# Reshaping a nanobody against a DUF4440 protein

The surface covered by this nanobody spanned strands, helices and loops of a DUF4440 domain-containing protein from Bacteroidota. It mixed aromatic and aliphatic side chains with several acidic ones. In the starting model, the binder's CDR3 loop covered much of it, with CDR1, CDR2 and some framework residues alongside.

Target sequence: MITKNDILTLENQLYEAMKSSNLQILDKLLHNDLLFIVPSGETITKEMDLETYRNGNLKIVELIPTVEQLNIIDDLAVITLKMKLKGNYNSQPFEAQYRYIRFWKNFSDGIKVVGGSGISI

Starting nanobody: EVQLLESGGGEVQPGGSLRLSCAASGFTVSGYFMSWYRQAPGKQREWVSTILPGGSTNYAESVKGRFTISRDNAKNTLYLQMSSLRAEDTAVYYCATIFGFSSLILAGEPLYWGQGTLVTVKP

Predicted starting complex, target first:
Amino acid sequence: MITKNDILTLENQLYEAMKSSNLQILDKLLHNDLLFIVPSGETITKEMDLETYRNGNLKIVELIPTVEQLNIIDDLAVITLKMKLKGNYNSQPFEAQYRYIRFWKNFSDGIKVVGGSGISI
Amino acid sequence: EVQLLESGGGEVQPGGSLRLSCAASGFTVSGYFMSWYRQAPGKQREWVSTILPGGSTNYAESVKGRFTISRDNAKNTLYLQMSSLRAEDTAVYYCATIFGFSSLILAGEPLYWGQGTLVTVKP
Repeated sequence: MITKNDILTLENQLYEAMKSSNLQILDKLLHNDLLFIVPSGETITKEMDLETYRNGNLKIVELIPTVEQLNIIDDLAVITLKMKLKGNYNSQPFEAQYRYIRFWKNFSDGIKVVGGSGISI
Repeated sequence: EVQLLESGGGEVQPGGSLRLSCAASGFTVSGYFMSWYRQAPGKQREWVSTILPGGSTNYAESVKGRFTISRDNAKNTLYLQMSSLRAEDTAVYYCATIFGFSSLILAGEPLYWGQGTLVTVKP
């Protein structure tokens, strides 16, 4: 039902939405009950995810993803990738490299991120 | 120059309470994700709680219901109210400002850290 190409297309939609701080697209692609663990050890929710973009404090200058592996397991997709990021938060520059695992699940109203984790590299 | 200064640590009996403070200068706490972290002897630093610019709060499961994060924007100060303290809460507590959090952006690396304040819960 879902294909690897579907997930790669959705990944790119996600990247474009985060670069443009498009809350409508982010809200559509992120499941309400998602859980994600960040390198600091925090478990973040969809509300925390959206807040990062809502107030215009984040500006992404460079976002370079590299997909590593992508498996389709029935209605679930598991993807690993690396990401190089540069940007500003409240005019404070940052750059980082991360390695993620992300889970997408097919629902009647679309394919959505349901969870994941990442580490700093 | 950005500075974060924690205070309020000390010794307490199990079941006791403490309030930690983090005075900030060089930036306005309301514009940042502000967090508390802790590091027990011989262990890795772990996240405790975060307050978002919009005021929403989040907690590590181990402290949920016992700790309350808050801020006073007029004093530019972050707080951690700790209650029902246990021996495993013994640690140096740090406040930090971080970029923000996202399942897409793992910008959870702290931008600035304080020097820490020691909390000891006696056995």

All structures and outcomes came from computational predictions of the interface, and none was measured. Each mutant was made from the best design so far and compared with it. Substitutions were always in the binder, whose residues are numbered sequentially rather than by an antibody scheme.

Mutant 1. The substitutions were F to L at position 33 in CDR1 and L to N at position 111 in CDR3. F33 had rested against target Y89, and L111 against target Q92. The calculation disfavored the pair. No reliable pose emerged, so the loss of nonpolar surface was only a possible explanation.

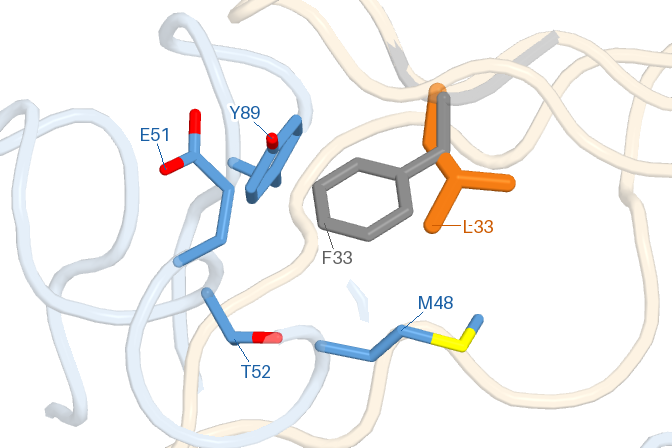
F to L at position 33, overlaid on the earlier pose near target M48, E51, T52 and Y89, with the old side chain gray, the new one orange and target residues blue. Here and below, any dashes link polar atoms that lie close in one sampled model; the text follows the consensus of the predictions, so the two can differ.

Mutant 2. CDR3 received I to G at position 105 and A to L at position 107. I105 had contacted target M18, Y53, L58, I60 and L85, while A107 had only grazed Y98. This mutant was favored and became the best design so far. The G105 backbone hydrogen-bonded to target Y100, and L107 spread across target F36, V38, P39, Y98, Y100, G118 and I119. Leucine plausibly covered a hydrophobic patch beyond alanine's reach, although this comparison could not divide the credit.

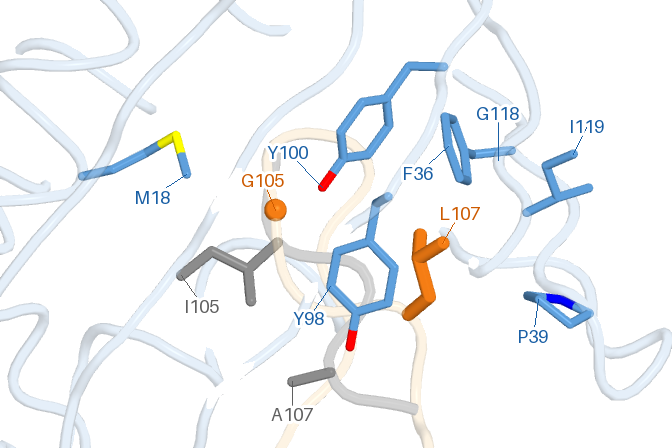
I to G at position 105 and A to L at position 107, with target M18, F36, P39, Y98 and Y100.

Mutant 3. The same sites changed again, with G to P at position 105 and L to G at position 107. G105 had bonded to target Y100, and L107 had covered the patch around target F36. The calculation strongly disfavored the result and could not place the binder confidently. Proline lacks a backbone NH and glycine lacks a side chain, so both interactions may have suffered.

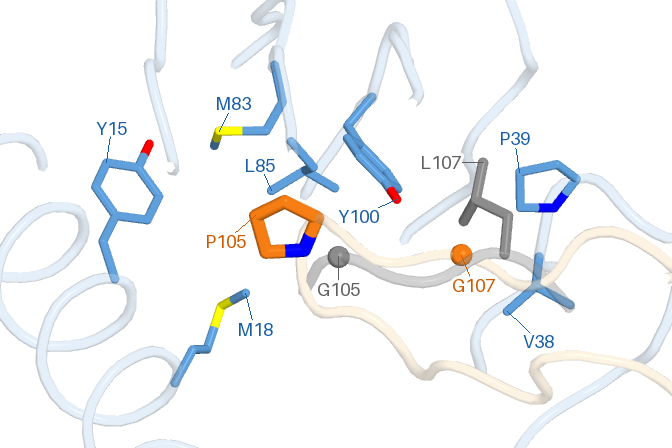
G to P at position 105 and L to G at position 107, with target M18, V38, P39 and Y100.

Mutant 4. On its own, L to A at position 107 shortened the side chain lying across target F36, P39, Y98 and their neighbors. The reversion was disfavored, and its pose was uncertain. Because G105 stayed in place, this showed that leucine itself contributed to the prediction, probably by burying nonpolar surface.

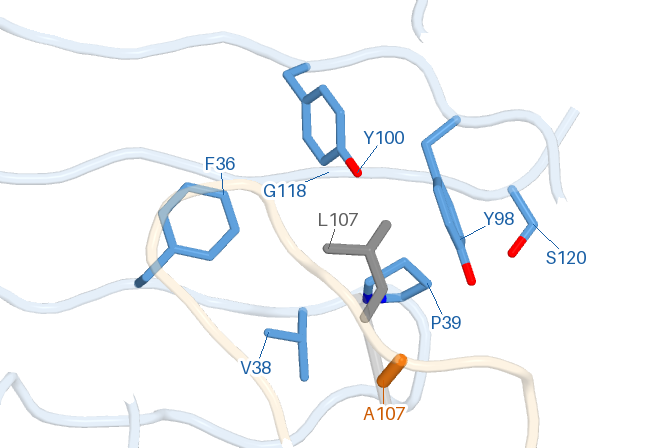
L to A at position 107, with target F36, V38, P39, Y98 and Y100.

Mutant 5. S to W at position 102 replaced a CDR3 serine that had hydrogen-bonded to target D49 and Y53 and leaned against Y53. Tryptophan was disfavored by the calculation. There was no dependable pose to inspect, but a bulky ring system seemed unlikely to reproduce the bonds of a small hydroxyl group.

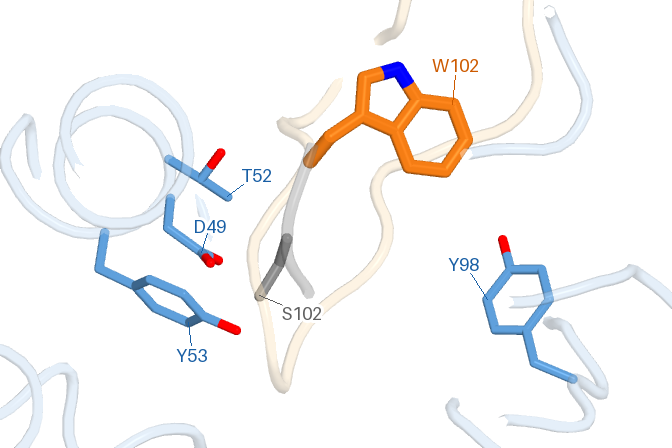
S to W at position 102, overlaid on the earlier pose beside target D49, T52, Y53 and Y98.

Mutant 6. T to K at position 50 in CDR2 accompanied F to S at position 101 in CDR3. T50 had hydrogen-bonded to target E42, while F101 had touched target V38, E42, I44 and M48 and made a backbone bond to T52. The combination was strongly disfavored. With the pose unresolved, either the missing ring or an ill-fitting lysine could have been responsible.

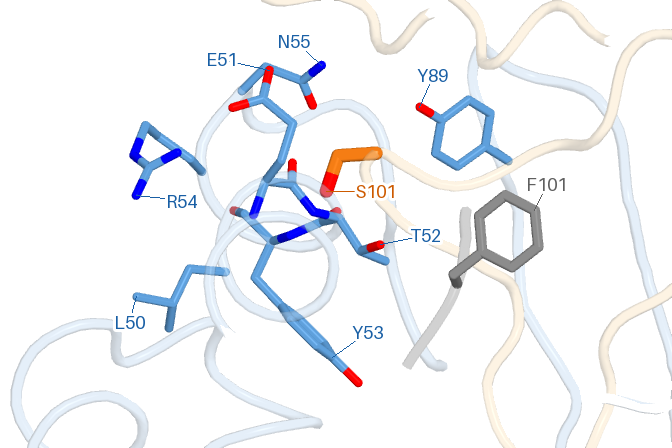
F to S at position 101, overlaid on the earlier pose near target E51, T52, Y53 and Y89.

Mutant 7. F to P at position 101 was paired with L to G at position 104, also in CDR3. F101 had occupied the surface around target I44 and M48, and L104 had nestled among target L14, M18 and L30. The calculation disfavored this mutant and gave no trustworthy pose. Removing both hydrophobic side chains was a likely cost, as was altered loop geometry.

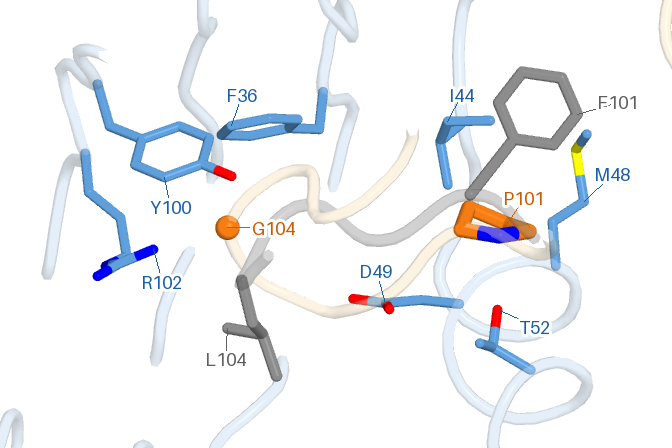
F to P at position 101 and L to G at position 104, with target F36, I44, M48, T52 and R102.

Mutant 8. S to I at position 56 in CDR2 came with Y to S at position 112 in CDR3. S56 had hydrogen-bonded to target E47, and Y112 to target Q92. The calculation strongly favored the pair, and both were carried forward. I56 lay against target E47 and M48, whereas S112 made no consistent contact. Binder N58 also reached target M48 and binder L106 reached target Y98, although some contacts with target V38 and Y89 disappeared. Better coverage of the methionine may have helped, but neither substitution was tested alone.

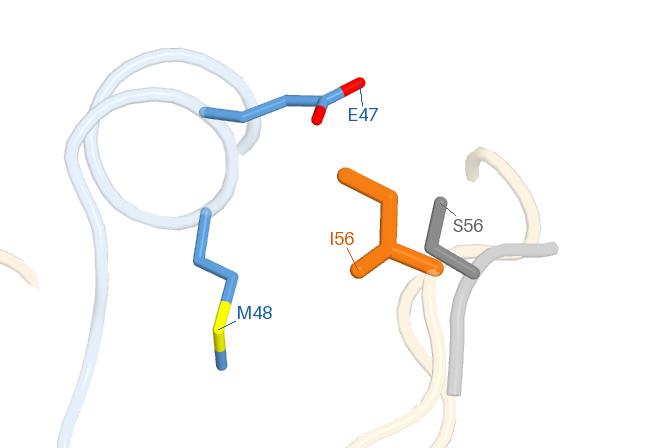
S to I at position 56, with target E47 and M48.

Mutant 9. CDR3 took S to E at position 103 and L to Y at position 106. S103 had touched target F36 and hydrogen-bonded to D49 and R102, while L106 had contacted target L58, Y89, F94 and Y98. Together the substitutions were disfavored. E103 kept a backbone bond to target D49 but brought a like charge close to it, and Y106 shifted toward target V38 and P39. Repulsion and displaced packing were both plausible causes.

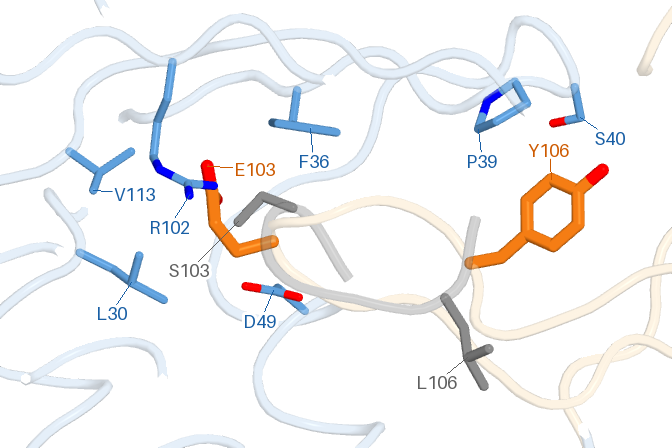
S to E at position 103 and L to Y at position 106, with target F36, P39, D49 and R102.

Mutant 10. N to R at position 58 in CDR2 joined L to Q at position 104. N58 had bonded to target E42 and the T43 backbone and touched M48, while L104 had met target L14, M18, L30 and R102. The calculation disfavored the combination. R58 lost the bond to target E42, and Q104 gained one to target D49 but left L30 and R102. The new bond may not have repaid the cost of putting a polar amide among hydrophobic residues.

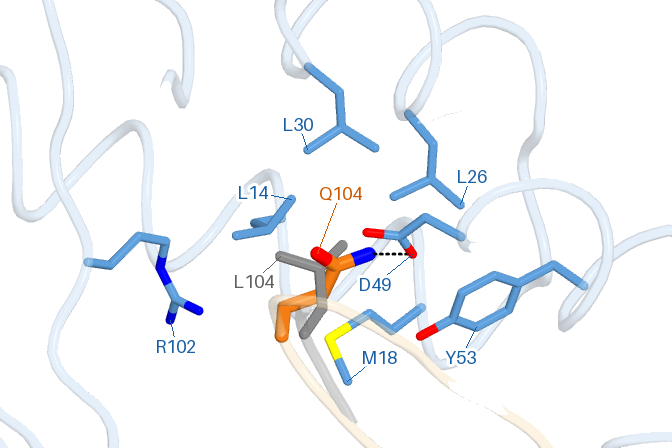
L to Q at position 104, with target L14, M18, L30, D49 and R102.

Mutant 11. F to L at position 99 exchanged a CDR3 ring that had rested on target Y89 and F94. The calculation was essentially indifferent, and F99 stayed. Leucine reached the same target residues, suggesting that aromaticity was unnecessary here.

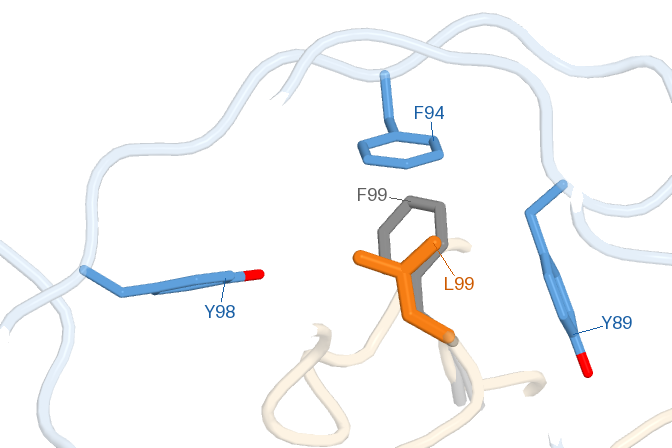
F to L at position 99, with target Y89, F94 and Y98.

Mutant 12. E to H at position 109 replaced a CDR3 glutamate that had hydrogen-bonded to target Y98 and S120 while lying against Y98. Histidine was disfavored. It only brushed target S120, probably because its ring could not match the reach and bonding geometry of the carboxylate.

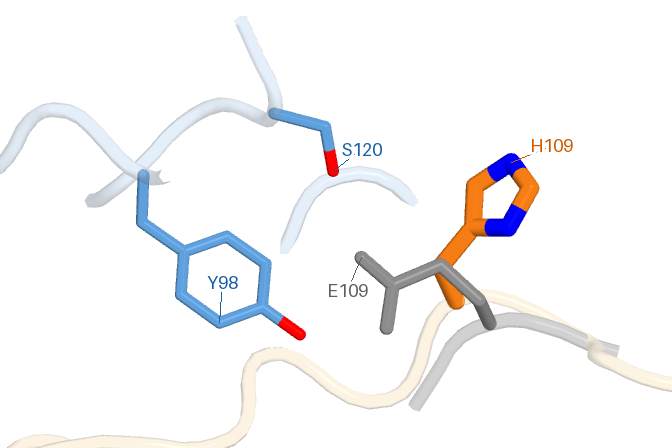
E to H at position 109, with target Y98 and S120.

Mutant 13. F to P at position 101 returned, now with L to Y at position 104. F101 had contacted target E42, I44, M48 and T52, and L104 had filled the site by target L14 and M18. This mutant was heavily disfavored. P101 had no stable contact, while Y104 sat against target L30 and D49, away from L14 and M18. Proline apparently could not replace the ring, and tyrosine may have been too large or polar for leucine's site.

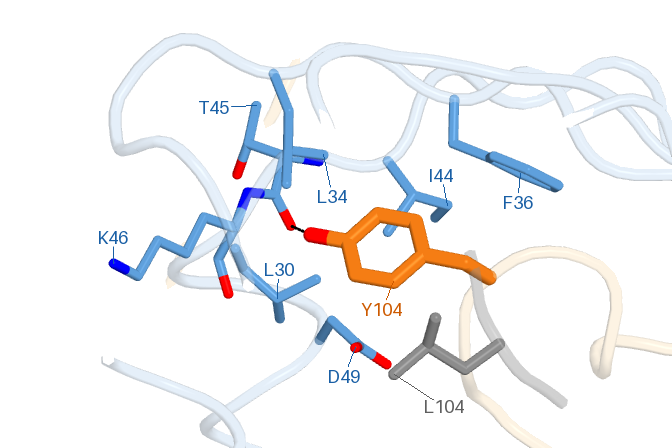
L to Y at position 104, with target L30, F36, I44 and D49.

Mutant 14. E to L at position 109 put a nonpolar side chain where glutamate had bonded to target Y98 and S120. The calculation disfavored it. Leucine still touched target Y98 but made neither hydrogen bond. Together with the histidine result, this suggested that the bonds mattered beyond simple contact.

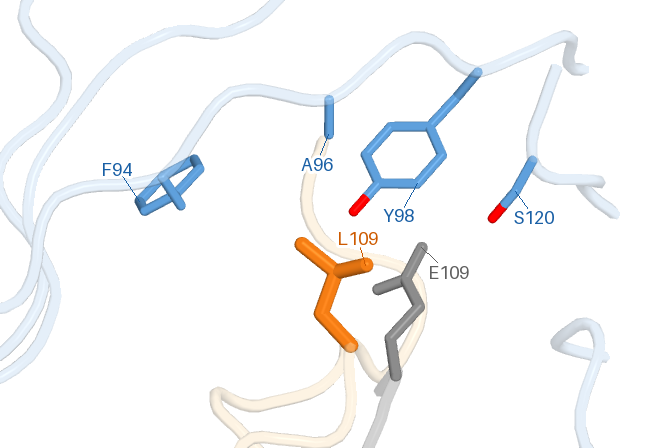
E to L at position 109, with target F94, A96, Y98 and S120.

Mutant 15. Y to E at position 32 in CDR1 was combined with G to L at position 105. Y32 had touched target N90, and the G105 backbone had bonded to target Y100. The pair was disfavored by a wide margin. Yet E32 hydrogen-bonded to target Y89 and N90, and L105 kept its backbone bond while reaching target M18, L58 and L85. Binder I56 lost touch with target M48, but the contacts did not explain so large a decline.

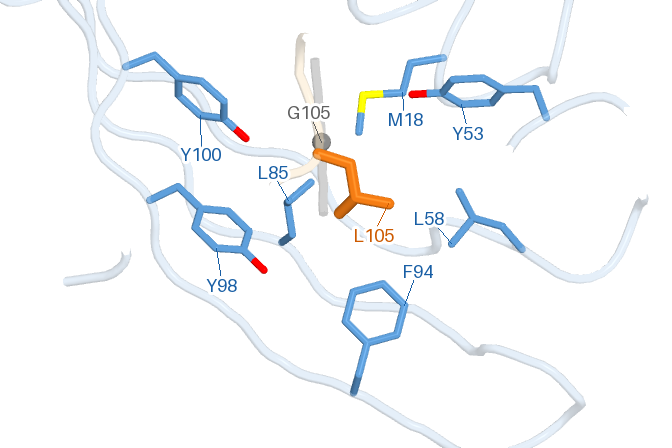
G to L at position 105, with target M18, L58, L85 and Y100.

Mutant 16. G to P at position 100 changed a CDR3 residue that had only skimmed target T52 and Y89. Strongly favored by the calculation, this became the best design so far. The proline ring settled against both residues, binder Y32 and L111 gained contact with target Y89, and binder L107 regained target V38. Proline probably filled a small gap and may also have held the loop in a suitable shape.

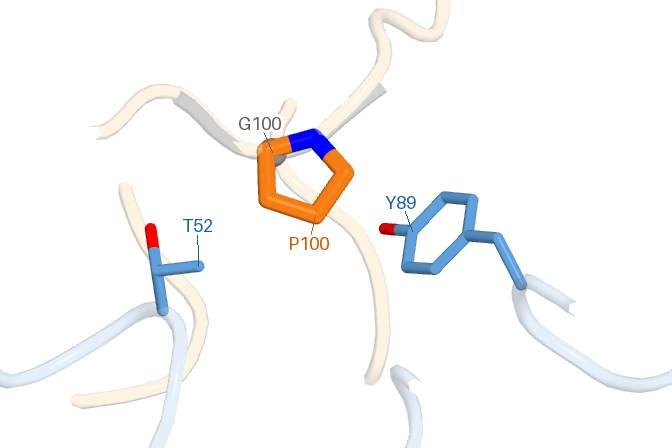
G to P at position 100, with target T52 and Y89.

Mutant 17. F to A at position 99 removed the ring beside target Y89 and F94. The substitution was neither clearly favored nor disfavored, so F99 was retained. Alanine made only faint contact with target Y89, which implied, in keeping with the leucine result, that this side chain contributed little.

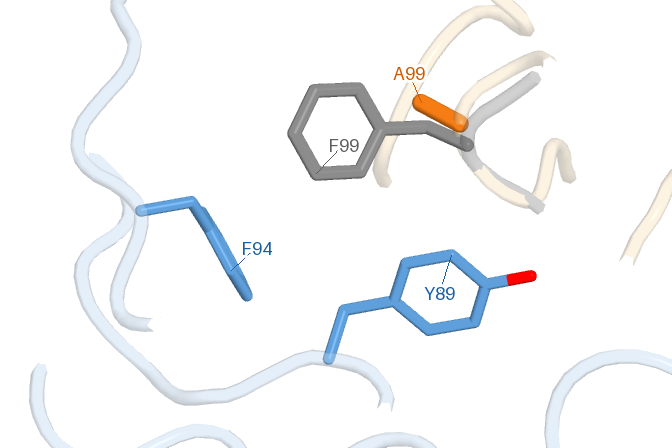
F to A at position 99, with target Y89 and F94.

The best design overall was mutant 16, which carried I56, P100, G105, L107 and S112. It was strongly favored over the starting nanobody, and its interface was predicted with confidence.

Final nanobody: EVQLLESGGGEVQPGGSLRLSCAASGFTVSGYFMSWYRQAPGKQREWVSTILPGGITNYAESVKGRFTISRDNAKNTLYLQMSSLRAEDTAVYYCATIFPFSSLGLLGEPLSWGQGTLVTVKP

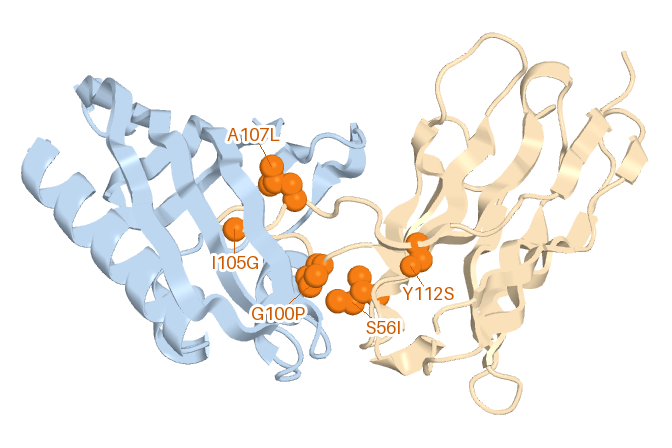
The final complex, with the target pale blue, the binder pale orange and side chains that differ from the start as orange spheres.

For this target, the predictions favored a CDR3 with well-fitted hydrophobic residues. The clearest evidence supported leucine at position 107, across target F36, P39 and Y98, and proline at position 100, against target T52 and Y89. Paired substitutions also pointed to phenylalanine at 101, leucine at 104 and glycine at 105, plus isoleucine at 56 in CDR2 beside target M48.

Among polar residues, the predictions favored serine at position 102 for target D49 and Y53, glutamate at 109 for target Y98 and S120, and, less certainly, serine at 103. Position 99 tolerated smaller side chains. They argued against bulk at 102, shortening 107 and giving up the hydrogen bonds at 109. More tentatively, they also discouraged placing a negative charge beside target D49 or replacing the hydrophobic side chains at binder positions 101 and 104.